Engineer: The target is the regulatory protein Cgi121 from Methanocaldococcus jannaschii: MIIRGIRGARINNEIFNLGLKFQILNADVVATKKHVLHAINQAKTKKPIAKSFWMEILVRASGQRQIHEAIKIIGAKDGNVCLICEDEETFRKIYELIGGEIDDSVLEINEDKERLIREIFKIRGFGNVVERVLEKIALIELKKE

The starting minibinder is: SPPPTPEAKRKLAEFKRAFEKQSKGMSEEDKIQLLQGKALPFLAEFGKEFSDEFAEFLDREMQ

Predicted complex (target, then binder):
Amino acid sequence: MIIRGIRGARINNEIFNLGLKFQILNADVVATKKHVLHAINQAKTKKPIAKSFWMEILVRASGQRQIHEAIKIIGAKDGNVCLICEDEETFRKIYELIGGEIDDSVLEINEDKERLIREIFKIRGFGNVVERVLEKIALIELKKE
Amino acid sequence: SPPPTPEAKRKLAEFKRAFEKQSKGMSEEDKIQLLQGKALPFLAEFGKEFSDEFAEFLDREMQ
């Protein structure tokens, strides 16, 4: 499984028409690669909310129970994305269509990103924002968002 | 909230028909992926009320 950050991607809707095994997230809402890895683990191990594994990753990463809200919150837009692919071939096919620069630093936390993530995930108080996000997505089944 | 315009209702109906036609014979996983690709631009294009009906359609298809 390939997980990479891409700076300056342009979302070509054709990528969703090819039957490829991937998910693509808005990197501005991603709290490091650790957030994505935990969402993938939950998609593998928890009772699914969504009817597909690749959509389950997006839903779990969003911390939302409603799929339309999950898509609105963390669905990819033009700009910084997190591309999650089954294999290298899938990655190359998607990357060819969306372009941009492979740059995993888009997954890292900065001040603007931390503020946005705290607002979206309703994280209050002090403490590591990455750990707080992991807690929020771990608790999705117990609470309404 | 106000009812959707006739144009908005027509656009949603066209969307549903096009999706059903294009997704025919696809696996459930491929249908959901196809619908994801159509969802965000469509939600942004139409007002909150039409978005609410589309949101319900998305959740029904994907959950």

Where does it sit?

Analyst: Its second and third helices cover target Phe16, Met55, Ile67 and Ile71, a hydrophobic patch bordered by Lys21, Lys51 and Lys72. Every structure and outcome here is computed, not measured.

Engineer: Give me a call on binder mutations p.Leu43Glu, p.Glu61Trp and p.Met62Tyr: keep, cut or indifferent?

Analyst: Cut; predicted binding worsens greatly. In helix 3, Tyr62 keeps methionine's backbone hydrogen bond to target Lys51 but loses target Ile71. The ring may fit poorly, though any of the three could be responsible.

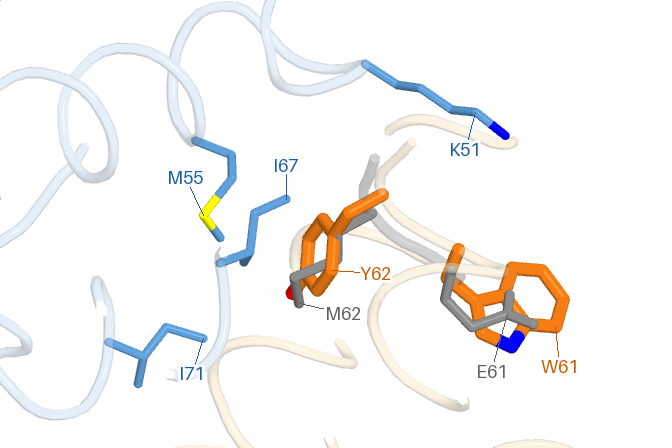
Mutations p.Met62Tyr and p.Glu61Trp, old side chains gray and new orange, with target Lys51, Met55 and Ile71 in blue. These views use one predicted model apiece and draw its polar contacts as dashes; the text goes by what most predictions agree on, which may be fewer bonds.

Engineer: Do p.Gln22Thr, p.Ala55His and p.Met62Ile compromise recognition?

Analyst: Yes, predicted recognition suffers. Ile62 lacks methionine's reach to target Ile71. His55 meets target His68 as alanine did, but binder Asp59 loses contacts there, perhaps through crowding.

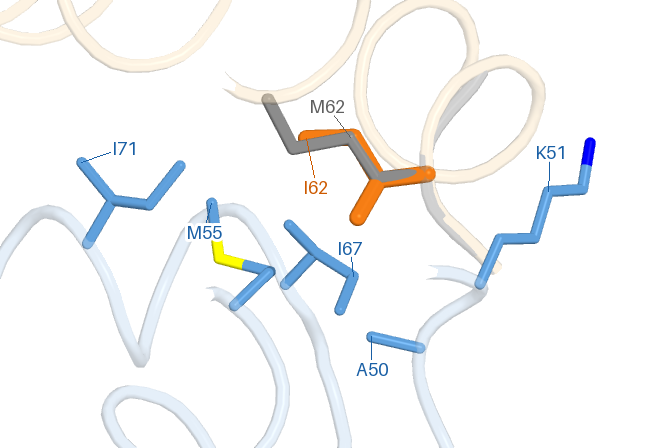
Mutation p.Met62Ile with target Met55, Ile67 and Ile71.

Engineer: Is the version with p.Leu40Trp and p.Met62Val better than the running best?

Analyst: No, it is predicted to bind more poorly. In helix 2, Trp40 gains target Ile71 and Lys77, but Val62 loses target Met55 and Ile71, suggesting valine is too short.

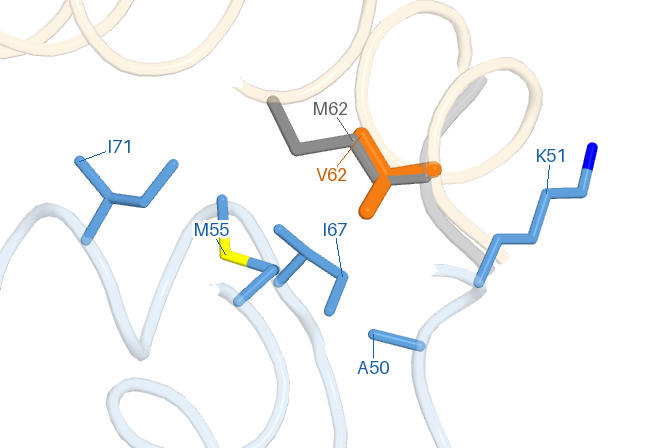
Mutation p.Met62Val with target Met55, Ile67 and Ile71.

Engineer: Would p.Gln36Leu, p.Leu43Tyr and p.Gln63Tyr be worth keeping?

Analyst: Probably not; modelled binding likely declines. Leu36, in helix 2, trades a hydrogen bond to target Gln23 for new hydrophobic contacts. Tyr43 stays against target Lys72, and terminal Tyr63 adds target Ile49. These contacts offer no clear explanation.

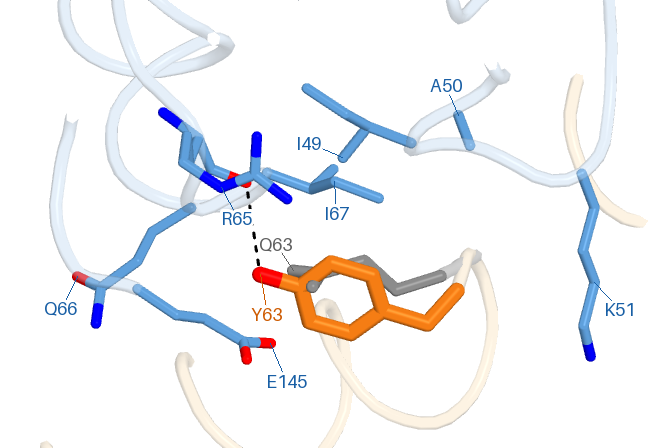
Mutation p.Gln63Tyr with target Ile49, Arg65 and Ile67.

Engineer: Identify the impact of p.Met62Ile and p.Gln63Lys.

Analyst: Predicted binding strength increases, making this the running best. Ile62 exchanges target Ile71 for Ala50. Lys63 gains target Ile49, a hydrogen bond to Arg65's backbone and a salt bridge with Glu145. Since Ile62 also appears in a losing step, lysine may drive the gain, but neither mutation is isolated.

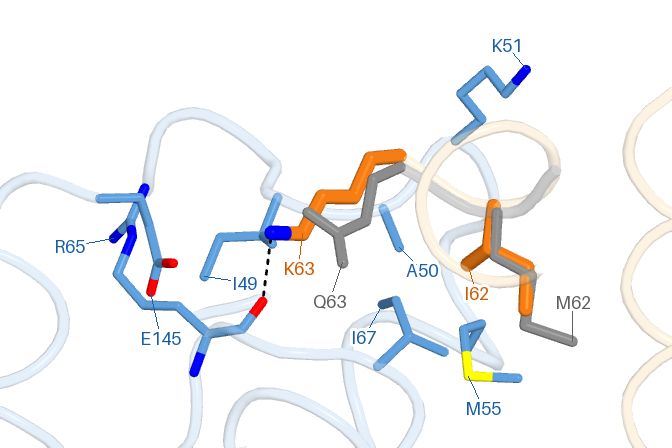
Mutations p.Met62Ile and p.Gln63Lys with target Ile49, Ala50, Arg65 and Glu145.

Engineer: What is your call on p.Glu29Gln and p.Ile32Met?

Analyst: Cut; computed binding worsens sharply. In helix 2, neutral Gln29 loses the salt bridge to target Lys21, and binder Glu28 loses its bridge to target Lys51. Met32 keeps isoleucine's partners, so lost charge pairing is a plausible cause.

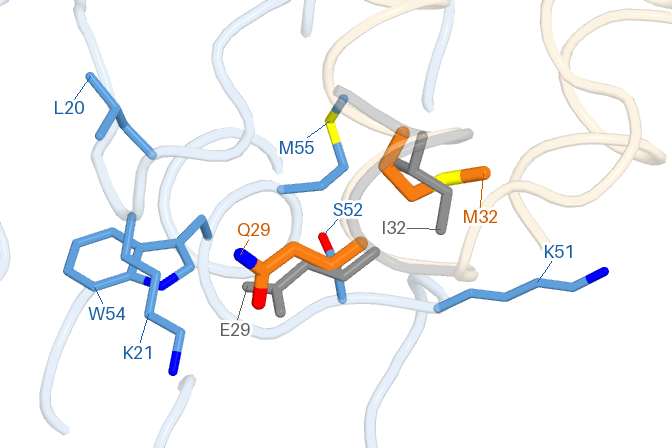
Mutations p.Ile32Met and p.Glu29Gln with target Lys21, Lys51 and Met55.

Engineer: Do p.Leu40Phe, p.Phe50Ser and p.Ile62Phe compromise recognition?

Analyst: Yes, severely, in the prediction. Phe62 reaches target Ile71, but binder Ile32 and Leu58 lose hydrophobic contacts, possibly displaced by its bulk. Loop position 50 has no stable target contact either way, so serine might instead unsettle the binder's fold.

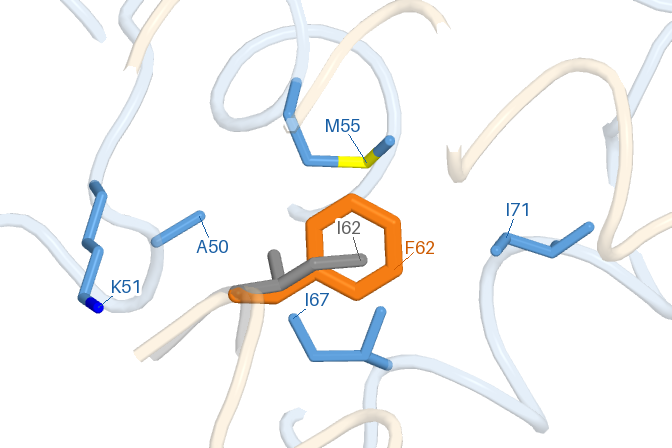
Mutation p.Ile62Phe with target Met55, Ile67 and Ile71.

Engineer: Does the version with p.Ile32Trp, p.Gln33Asn and p.Gly47Leu beat the running best?

Analyst: No, it is predicted to be far poorer. Beforehand, Ile32 rests against target Lys51, Ser52 and Met55, and Gln33 against target Phe16 and Phe22. The variant cannot be placed reliably, so overcrowding by tryptophan is only a guess.

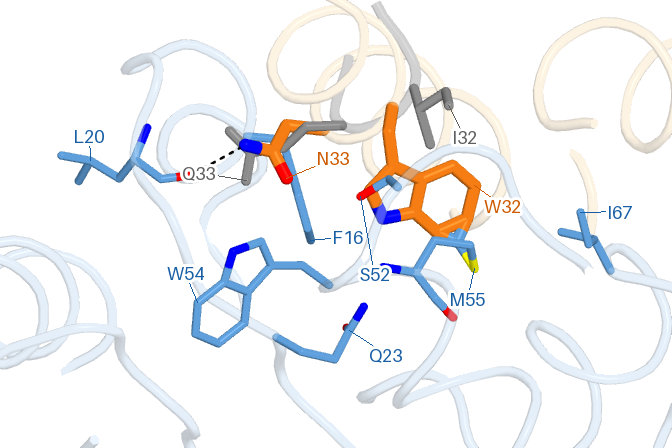
Mutations p.Ile32Trp and p.Gln33Asn with target Phe16, Ser52 and Met55.

Engineer: Would p.Glu28Gln, p.Gln36Leu and p.Asp59Asn be worth adopting?

Analyst: Yes, predicted binding improves slightly, and all three carry forward. Leu36 leaves target Gln23 and Met55 for Leu58 and Ile71, which suit a nonpolar side chain. Gln28 swaps the salt bridge with target Lys51 for a hydrogen bond to its backbone, while Asn59 hydrogen-bonds to target Gln66 and Ile67. Leu36 also features in a probable loss, so credit stays with the group.

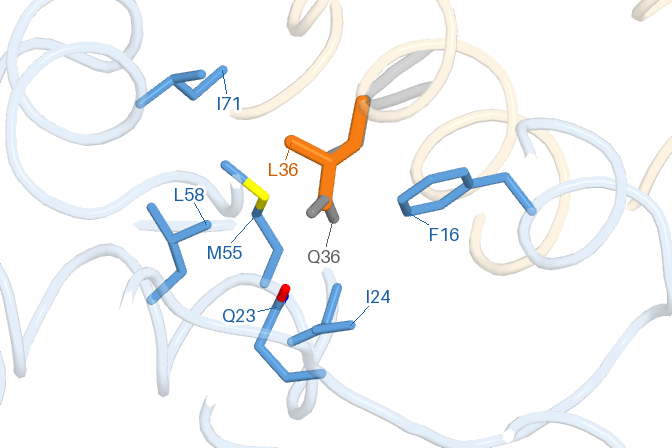
Mutation p.Gln36Leu with target Phe16, Gln23, Leu58 and Ile71.

Engineer: How do p.Glu29Asp, p.Arg60Lys and p.Glu61His affect binding strength?

Analyst: Predicted strength is about the same, so the running best stays. Shorter Asp29 loses the bridge to target Lys21. Position 60 loses its backbone hydrogen bond to target Lys51, but binder Lys63 gains one, perhaps compensating.

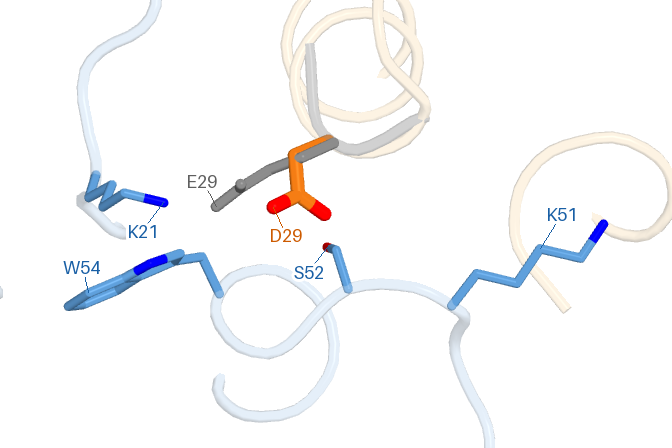
Mutation p.Glu29Asp with target Lys21, Lys51 and Ser52.

Engineer: Keep, cut or indifferent on p.Gln28Asp, p.Ile62Ala and p.Lys63Gln?

Analyst: Cut; expected binding worsens. Asp28 only grazes target Lys51, Ala62 loses target Met55, and Gln63 loses target Ile49 and Arg65. All three side chains are shorter and may lack the reach.

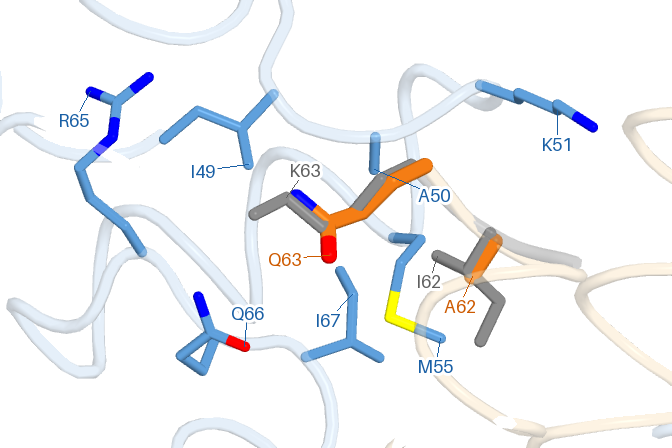
Mutations p.Lys63Gln and p.Ile62Ala with target Ile49, Met55 and Arg65.

Engineer: Is recognition compromised by p.Ile32Ala, p.Ile62Met and p.Lys63Gln?

Analyst: Yes, modelled recognition weakens. Met62 regains target Ile71, but small Ala32 gives up packing against target Lys51 and Met55, and Gln63 again loses target Ile49 and Arg65. Those losses apparently outweigh the gain.

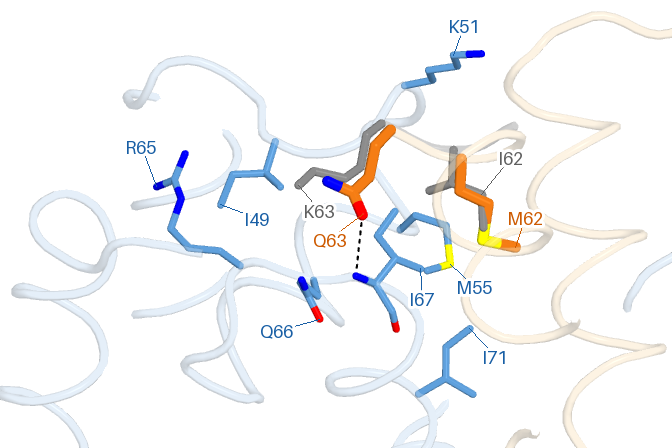
Mutations p.Lys63Gln and p.Ile62Met with target Ile49, Arg65 and Ile71.

Engineer: Is the version with p.Phe15Leu, p.Glu29Asp and p.Leu40Ile a better binder?

Analyst: Yes, slightly, by prediction, and it becomes the running best. Asp29 holds the bridge to target Lys21 this time. Ile40 keeps target Phe16 but leaves Gly75, while binder Leu36 gains target Met55, suggesting snugger packing. In helix 1, position 15 makes no lasting target contact before or after.

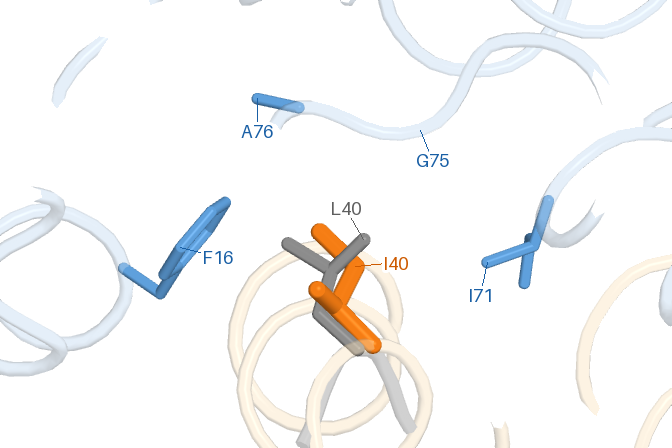
Mutation p.Leu40Ile with target Phe16, Ile71 and Gly75.

Engineer: If p.Asp30Thr, p.Leu34His and p.Lys38Tyr were adopted, would they be worth keeping?

Analyst: No, predicted binding declines. These helix 2 positions start at the interface's fringe. His34 gains a hydrogen bond to target Asn17, while binder Asn59 loses one to target Ile67. The contacts leave the decline largely unexplained.

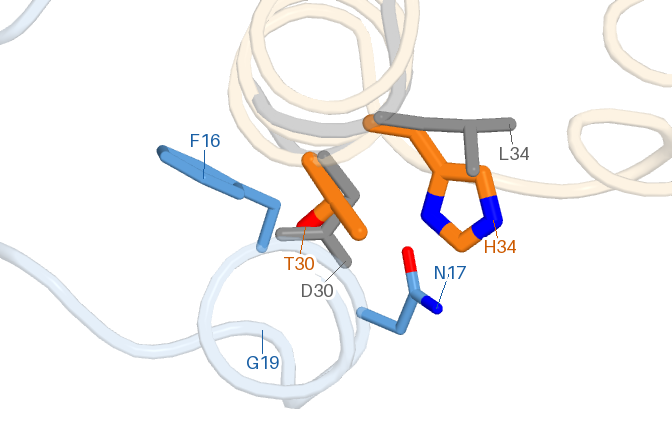
Mutations p.Leu34His and p.Asp30Thr with target Phe16, Asn17 and Gly19.

Engineer: Which design is best overall?

Analyst: The one combining p.Phe15Leu, p.Glu28Gln, p.Glu29Asp, p.Gln36Leu, p.Leu40Ile, p.Asp59Asn, p.Met62Ile and p.Gln63Lys. It has a confidently modelled interface and is predicted to bind far better than the start: SPPPTPEAKRKLAELKRAFEKQSKGMSQDDKIQLLLGKAIPFLAEFGKEFSDEFAEFLNREIK

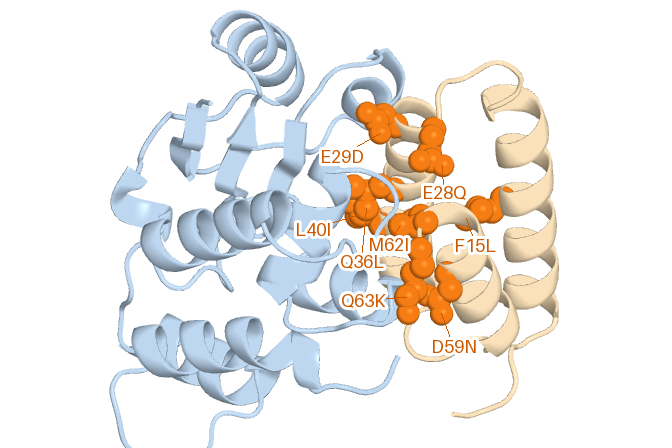
The final complex, with the target pale blue, the binder pale orange and side chains differing from the start as orange spheres.

Engineer: What does this target want from a binder?

Analyst: The predictions favor aliphatic side chains at binder positions 32, 36, 40, 43, 58 and 62, covering target Phe16, Met55, Ile67 and Ile71. Around them, they favor an acid at 29 for target Lys21, Gln28 against target Lys51, and hydrogen-bonding amides at 33 and 59. Binder Lys63 offers both a long chain for packing and a charge for target Glu145.

They disfavor variants with aromatic or small residues at binder position 62, replacements for Ile32, a neutral residue at 29 or a return to Gln63. Because the mutations come in groups, each single-position preference remains an inference.